# Tuning a helical minibinder against a Gordonia TetR regulator

The target is a putative TetR family transcriptional regulator from Gordonia. Its binding site is largely helical, with aromatic and aliphatic side chains bordered by charged residues and loops. The binder, 67 residues long, meets it with two helices and a trailing loop.

Target sequence: MRYRGQVTRRDEVLDAAIRALGEHGLYGLTHRKVDRAAGLPEGTTSNYFRTRAKLLTGAVDHLVATEFDVWNQGGAAELTTADDLVELATRFVEWALTEGRTRSVARIALLEAAITEPDVAEVLRAARRQVEVKAAELCSPLGLDSTGTAVLLDATDSITFRQLAIPAPDFGPRAYFERLIGALTTGG

Starting binder: MKLTPQEKQRRRMSRKLRASLRELKRLEAQGPSAENERQIHETKKEIAFLQAVGQMFGIPLKPDDND

Predicted structure:
């Protein structure tokens, strides 16, 4: 259980793990590199996470942790047109490539780790299901079924990852989503 | 304690969410008009964006916190 507004030494280590992943990918996630990134004494990370597998699992738990009650405090998100969804997806990708870049690179690195680390995969699977519930709330009224919603979520990740790894100067997420969401909402 | 980039980001986004939720309440209290409904719509889009980012990236947005 995490207390909101309180930062523990364990949280400092995991924030540093996310930063190390964001700067160097999975290669950056070692106890020594995390201690260095946190400005903490050598050995601090291993006191909390004795193995790399435990550090990976802690990092992914930290990355996907949400302690929100925002959904229950009124103002529930509500989109009325397909263009609203295009705008949302476009803004999301643009944020993920700029202000969210560290977290985006960390997320892709942890997805890679999940291929061989079942505990990481389980955390990401549970997080994906929660994202699917929220995405369905936005997408279903606009005519996307569960498969169409999953396509949108997967495509959002795919173009974000591609632009992080091999950036194109003519990258156009809005045009991409206009085409994709148009196809998904017309039953195409 | 100095703020990390992630903590600065969380606080900035939390402030944006709190402001958007307050604005939505203000607009809904004004009663209906075409302009009021347009502003409600735009505010709901902003809230949806912040919620999507918080959910996807595990950012614990705090709509009630002071920064």
């Amino acid at each position: 259980m995490r207390y909101r507004g309180q930062v523990t030494r364990r949280d400092e280590v995991l924030d540093a793990a996310i930063r190390a992943l964001g700067e160097h990918g999975l290669y950056g996630l070692t106890h020594r590199k995390v201690d260095r990134a946190a400005g903490l004494p050598e050995g601090t990370t291993s006191n909390y996470f004795r193995t790399r597998a435990k550090l990976l699992t802690g990092a992914v738990d930290h990355l996907v942790a949400t302690e929100f009650d925002v959904w229950n405090q009124g103002g529930a998100a509500e989109l009325t047109t397909a263009d609203d969804l295009v705008e949302l997806a476009t803004r999301f990708v643009e944020w993920a490539l700029t202000e969210g870049r560290t977290r985006s690179v960390a997320r892709i690195a942890l997805l890679e780790a999940a291929i061989t680390e079942p505990d990481v995969a389980e955390v990401l699977r549970a997080a994906r299901r929660q994202v699917e519930v929220k995405a369905a709330e936005l997408c279903s009224p606009l005519g996307l079924d569960s498969t169409g919603t999953a396509v949108l979520l997967d495509a959002t990740d795919s173009i974000t990852f591609r632009q992080l790894a091999i950036p194109a100067p003519d990258f156009g997420p809005r045009a991409y989503f206009e085409r994709l969401i148009g196809a998904l909402t017309t039953g195409g | 304690m100095k703020l990390t980039p992630q903590e600065k980001q969380r606080r900035r986004m939390s402030r944006k969410l709190r402001a958007s939720l307050r604005e939505l309440k203000r607009l809904e209290a004004q009663g209906p008009s075409a302009e009021n409904e347009r502003q409600i719509h735009e505010t709901k889009k902003e809230i949806a964006f912040l919620q999507a980012v918080g959910q996807m990236f595990g950012i614990p947005l705090k709509p009630d916190d002071n920064d």

All structures and binding effects described here are predicted by computation, not measured. Each mutant is compared with the baseline, the best design up to that point, and mutations always refer to the binder.

## Helix 2 and the trailing loop

The first mutant, H41T+P60H, is expected to be a weaker binder than the starting design. On binder helix 2, His41 rests against target Thr80 and hydrogen-bonds to target Asp84, whereas the shorter threonine only grazes Thr80. The new histidine in the loop gains contact with target Ala65, Thr66 and Glu67, but binder Gln9 loses its hydrogen bond to target Arg103. The lost bonds may outweigh the added packing, and neither mutation is kept.

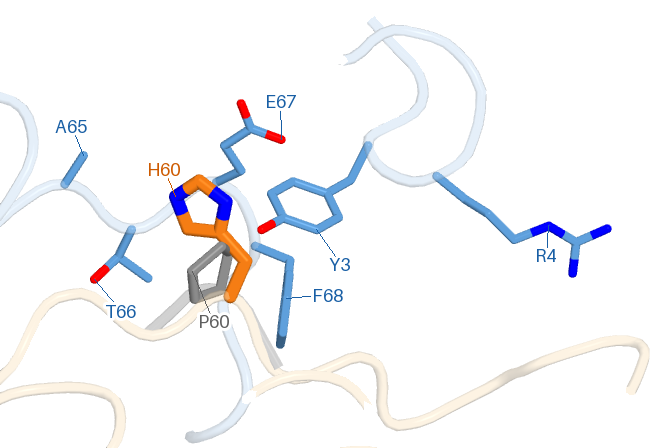
P60H near target Ala65, Thr66 and Glu67, with the old side chain in gray, the new one in orange and target residues in blue. The close-ups each come from a single predicted structure, whose polar contacts are dashed; only those that persist from model to model count as bonds in the text.

A52W is predicted to boost binding. Alanine at this helix 2 position scarcely reaches the target, while tryptophan lies against target Lys134, Ala135 and Leu138. The large ring probably fills vacant hydrophobic space, burying enough surface to offset the loss of salt bridges to target Glu78 and Asp84 and a backbone hydrogen bond to target Leu63. This mutant becomes the baseline.

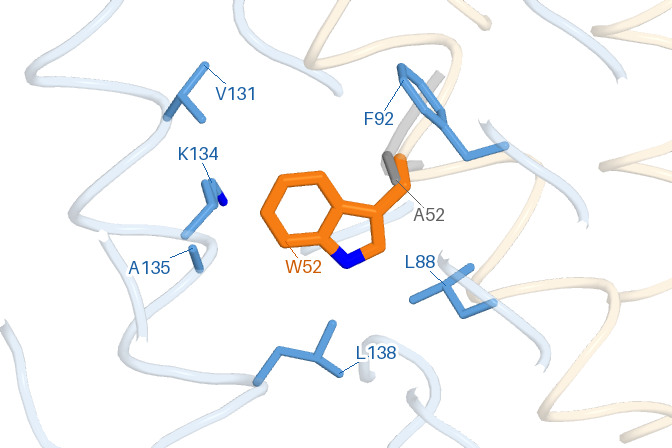
A52W among target Leu88, Phe92, Lys134, Ala135 and Leu138.

I47D+P63A is inferior by the score. On helix 2, an isoleucine touching target Ala77 gives way to an aspartate against target Ala76, which offers no partner for its charge. In the loop, binder Pro63 leans on target Trp71, but alanine only brushes target Asp69 and Val70. Either loss of nonpolar contact could be responsible, and the baseline stands.

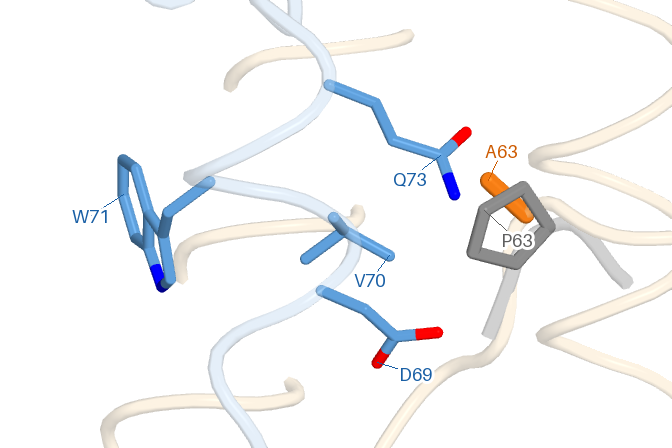
P63A beside target Asp69, Val70 and Trp71.

Q51E is predicted to diminish binding sharply. Binder Gln51, on helix 2, sits against target Trp71, and with glutamate there the binder can no longer be placed reliably. The two side chains are nearly the same shape, so charge is the likely problem: a carboxylate is costly to pull out of water and set against an aromatic ring. Glutamine is retained.

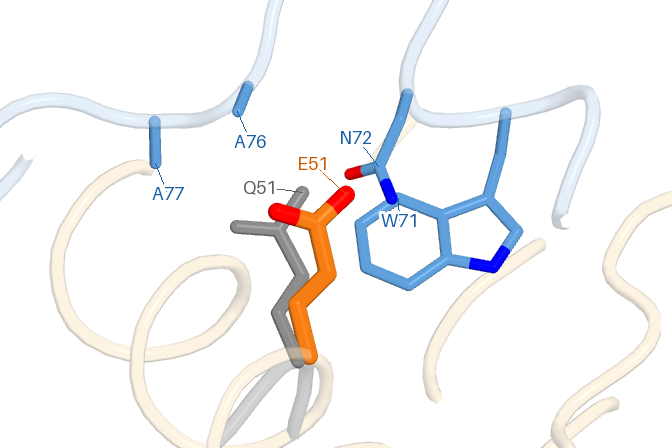
Q51E laid onto the baseline pose, near target Trp71, Ala76 and Ala77.

## The start of helix 1 and the face of helix 2

Q6K+P63V is expected to be a much weaker binder. Early in helix 1, binder Gln6 hydrogen-bonds to target Arg19 and the backbone of target Asp15, and touches target Arg103. The mutant has no dependable pose from which to read new contacts. Lysine may be repelled by those arginines, or valine may disturb the loop where proline meets target Trp71. Both are discarded.

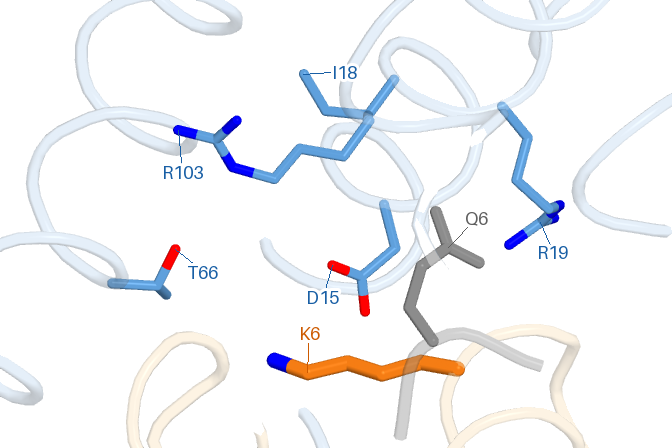
Q6K with target Asp15, Arg19 and Arg103.

By the score, Q6W+W52Y is far inferior to the baseline. Tryptophan at binder position 6 still touches target Arg103 but forfeits glutamine's hydrogen bonds. Binder Tyr52 keeps target Ala135 and Leu138 while trading Lys134 for Phe92. Since the tyrosine remains packed, the helix 1 mutation is a plausible culprit, though the pair cannot be separated and neither is kept.

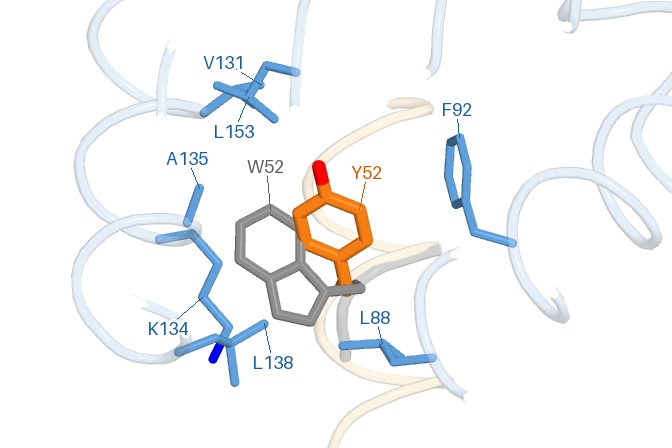
W52Y surrounded by target Phe92, Lys134, Ala135 and Leu138.

A48W is predicted to diminish binding greatly. Binder Ala48, a helical turn from Trp52, makes only glancing contact with target Ala77, Leu79 and Leu88. Tryptophan does engage Leu88, but distant binder Thr4 and Gln6 lose their hydrogen bonds to target Asp15. This suggests that the ring is too bulky for the space and shifts the whole binder. The mutation is dropped.

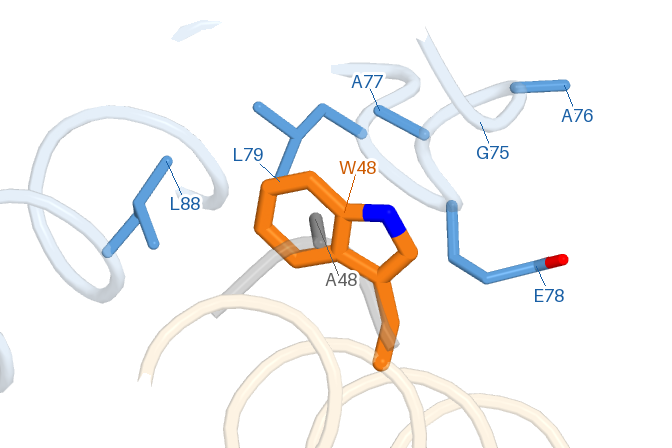
A48W next to target Ala77, Leu79 and Leu88.

With Q6L+Q55K, the design is expected to be a far weaker binder. Leucine cannot supply the side-chain hydrogen bonding of binder Gln6. On helix 2, binder Gln55 lies against target Val131 and Lys134, so a lysine there might meet a like charge. No trustworthy pose emerges to test either explanation, and the baseline is unchanged.

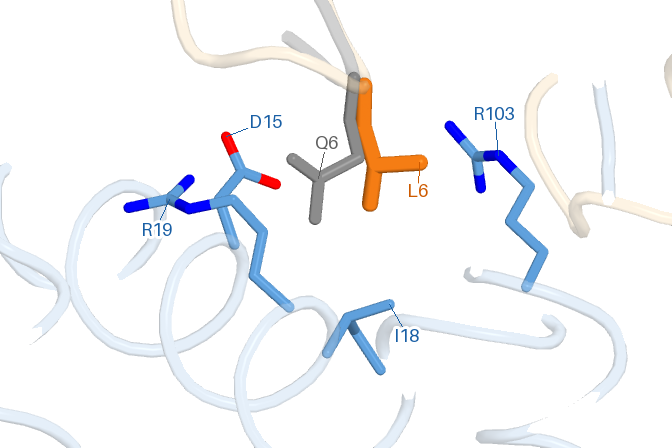
Q6L superimposed on the baseline pose, with target Asp15, Ile18, Arg19 and Arg103.

L17D+Q55E is far inferior by the score. Its placement on the target is uncertain, even though glutamate might seem a natural partner for target Lys134. Binder Leu17, in helix 1, has no consistent target contact in the baseline, so the contacts do not explain the result. Aspartate is a poor helix former and might destabilize the binder itself. Neither mutation carries forward.

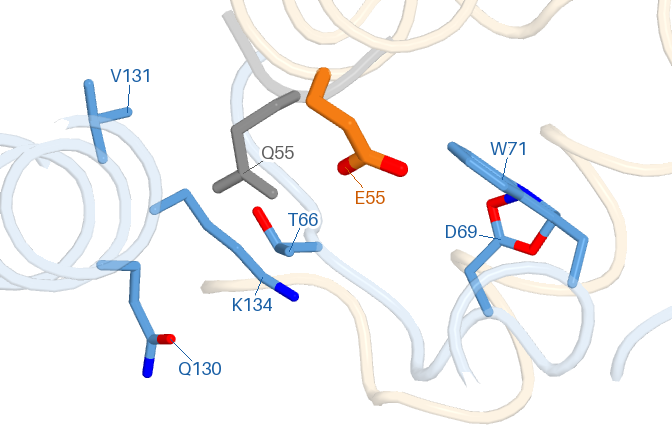
Q55E placed on the baseline pose, near target Gln130, Val131 and Lys134.

## Around the junction of helix 2 and the loop

F57M+I59L is predicted to leave binding about the same. At the end of helix 2, methionine covers the same target residues as phenylalanine: Phe92, Trp95, Ala96, Arg103 and Ser104. In the loop, leucine keeps isoleucine's contact with target Arg103 and adds target Trp95. This patch seems to accept different hydrophobic shapes of similar size, but with no gain the baseline stays.

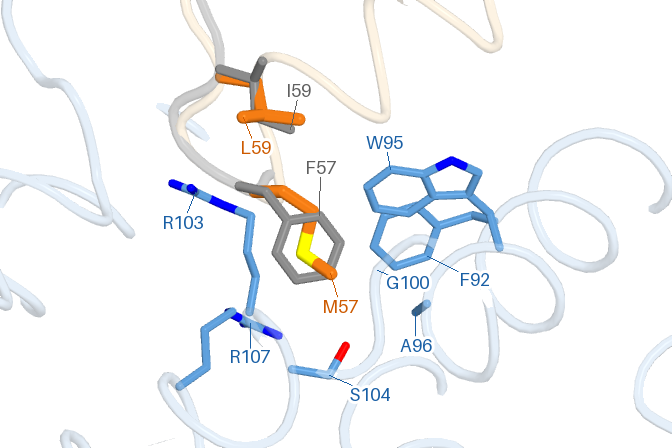
F57M+I59L against target Phe92, Trp95, Ala96, Arg103 and Ser104.

K62R is roughly equivalent by the score. The loop lysine only skims target Arg4 and Gly5, and arginine likewise skims target Tyr3. Preserving the charge at such a peripheral position probably changes little, and the mutation is not adopted.

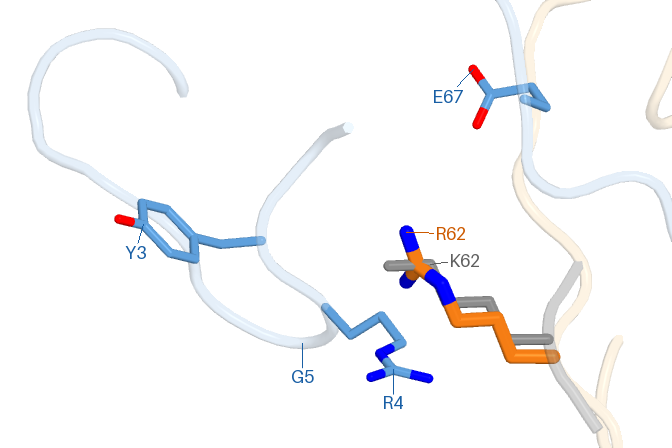
K62R near target Tyr3, Arg4 and Gly5.

A48F+P60H is expected to be neither a stronger nor a weaker binder. Phenylalanine reaches target Trp71, Leu79, Leu88 and Leu138, well beyond what alanine manages. Meanwhile, histidine gives up proline's contact with target Glu67, and binder Thr4 loses its hydrogen bond to target Asp15. Gains and losses may cancel, and the baseline remains the A52W design.

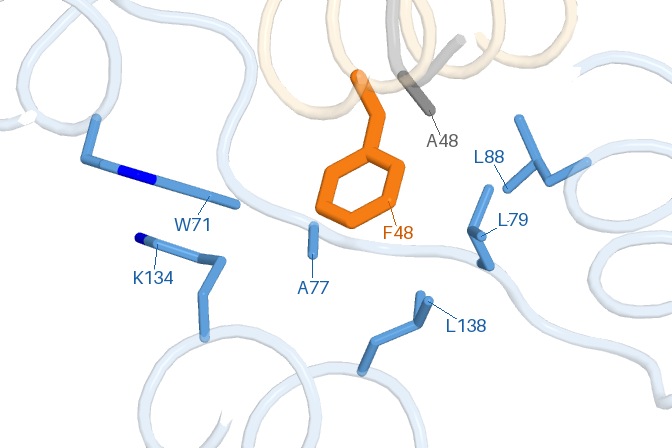
A48F among target Trp71, Leu79, Leu88 and Leu138.

## The central patch and its charged rim

V53T+M56R is predicted to boost binding. Both positions lie late in helix 2, where threonine preserves valine's contacts with target Phe92 and Trp95. Arginine, like methionine, runs along target Phe92 and Val131, but it also forms a salt bridge with target Asp157 and hydrogen bonds to target Thr156 and the backbone of target Leu153.

A long nonpolar stem with a charged tip seems to suit this spot, despite the positive charge of target Arg107 nearby. The contacts point toward the arginine, although neither mutation is tested alone. Both enter the baseline.

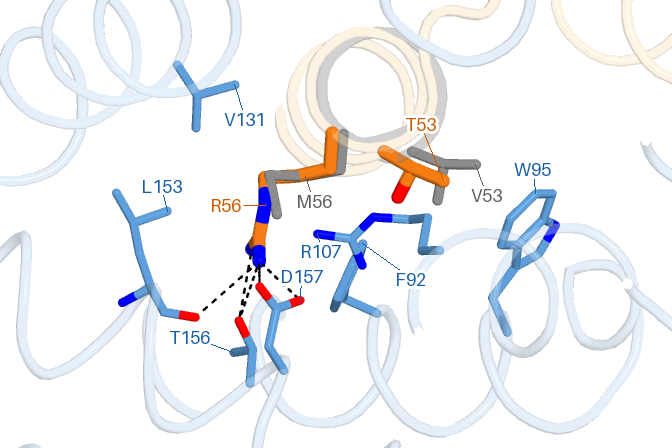
V53T+M56R with target Phe92, Trp95, Arg107, Thr156 and Asp157.

Q6L+W52A is expected to be a much weaker binder. In the current baseline, binder Trp52 nestles among target Leu88, Phe92, Ala135, Leu138 and Leu153, while binder Gln6 touches target Asp15, Ile18 and Arg103. The mutant has no credible bound arrangement. Alanine presumably empties the pocket, but Q6L also appears in an earlier mutant that fares badly and may share the blame. Neither is kept.

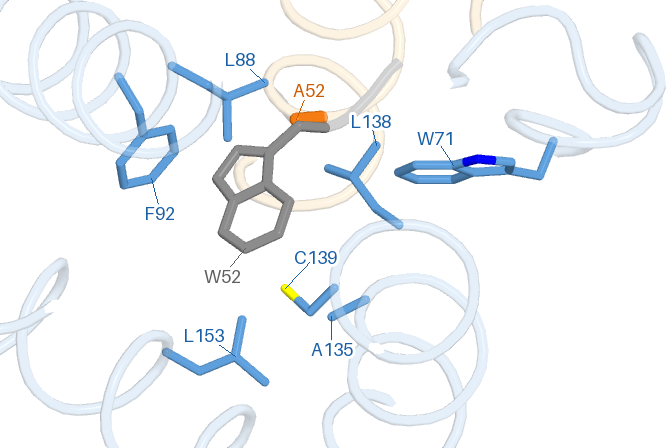
W52A overlaid on the baseline pose, amid target Leu88, Phe92, Ala135, Leu138 and Leu153.

K45L+R56Q is predicted to diminish binding severely. These helix 2 mutations remove the charges that pair binder Lys45 with target Glu87 and binder Arg56 with target Asp157. Lost charge complementarity is a reasonable explanation, though the mutant's pose is too uncertain to confirm it. The baseline keeps both basic residues.

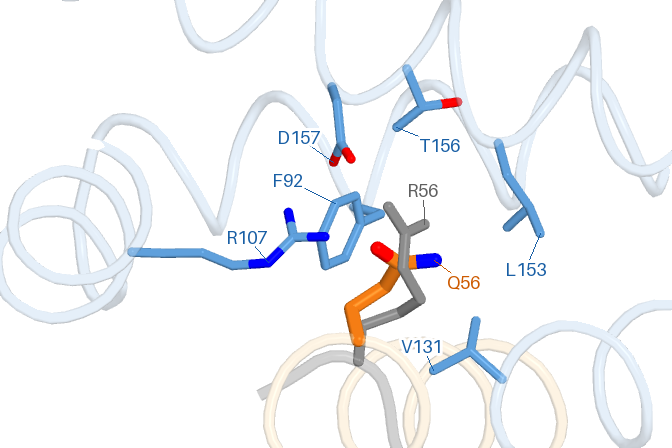
R56Q near target Phe92, Arg107, Val131 and Asp157.

A48L+Q51L is superior by the score. Binder Ala48 touches only target Leu79 in the baseline, whereas leucine also reaches target Trp71, Leu88 and Leu138. A turn further along helix 2, binder Leu51 keeps glutamine's contact with target Trp71 and adds target Val70.

Leucine may fill position 48 without the crowding suspected for tryptophan, and a nonpolar preference at position 51 would fit the poor result with glutamate. Their separate contributions are unknown, and both are carried forward.

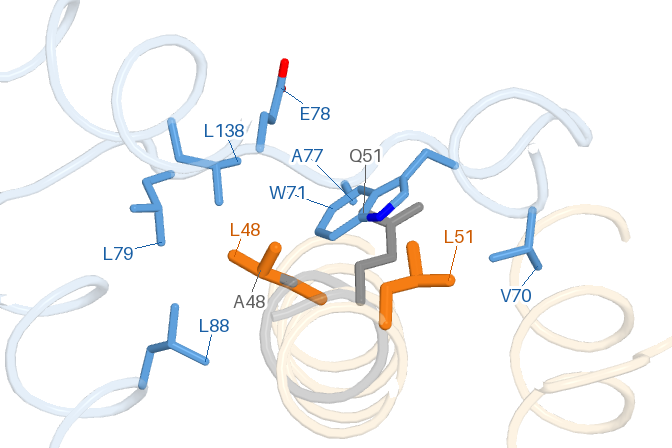
A48L+Q51L against target Val70, Trp71, Leu79, Leu88 and Leu138.

## The whole interface

The best design overall carries A48L+Q51L+A52W+V53T+M56R, all on helix 2. It is expected to be a far stronger binder than the starting design, and its interface is modelled with confidence.

Final binder: MKLTPQEKQRRRMSRKLRASLRELKRLEAQGPSAENERQIHETKKEILFLLWTGQRFGIPLKPDDND

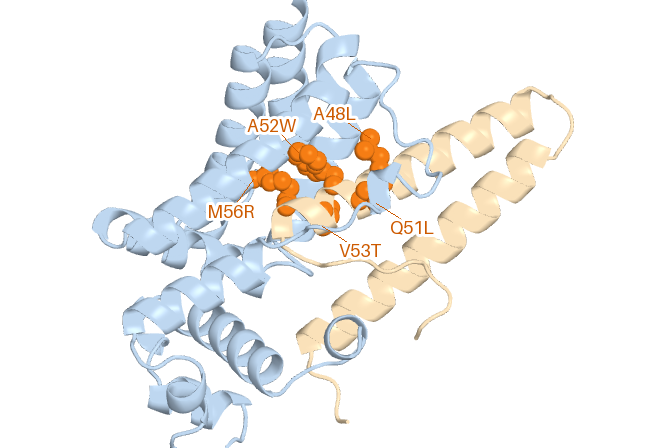
The final complex, with the target in pale blue, the binder in pale orange and side chains that differ from the start as orange spheres.

The predictions favor a hydrophobic face on helix 2, with each side chain sized to its space. The clearest case is tryptophan at binder position 52, the only gain traced to a single mutation, in the pocket lined by target Leu88, Phe92, Ala135 and Leu138. Leucines at binder positions 48 and 51 extend that face around target Trp71. Binder Phe49, Thr53, Phe57 and Ile59 gather around target Trp95, with methionine and leucine tolerated together at the last two positions.

Around this core, the favored design has matched polar partners. Binder Lys45, Glu46 and Arg56 pair with target Glu87, Arg91 and Asp157, respectively, and binder His41 hydrogen-bonds to target Asp84. Binder Gln6 ties helix 1 to target Asp15 and Arg19. Every mutant that replaces it fares much worse, though each also carries a second mutation.

The predictions argue most directly against tryptophan at binder position 48 and glutamate at 51. With less certainty, because the mutations come in pairs, they also disfavor shrinking the side chain at 52, removing the positive charges at 45 and 56, putting either charge at 55, and introducing aspartate at 17 or 47.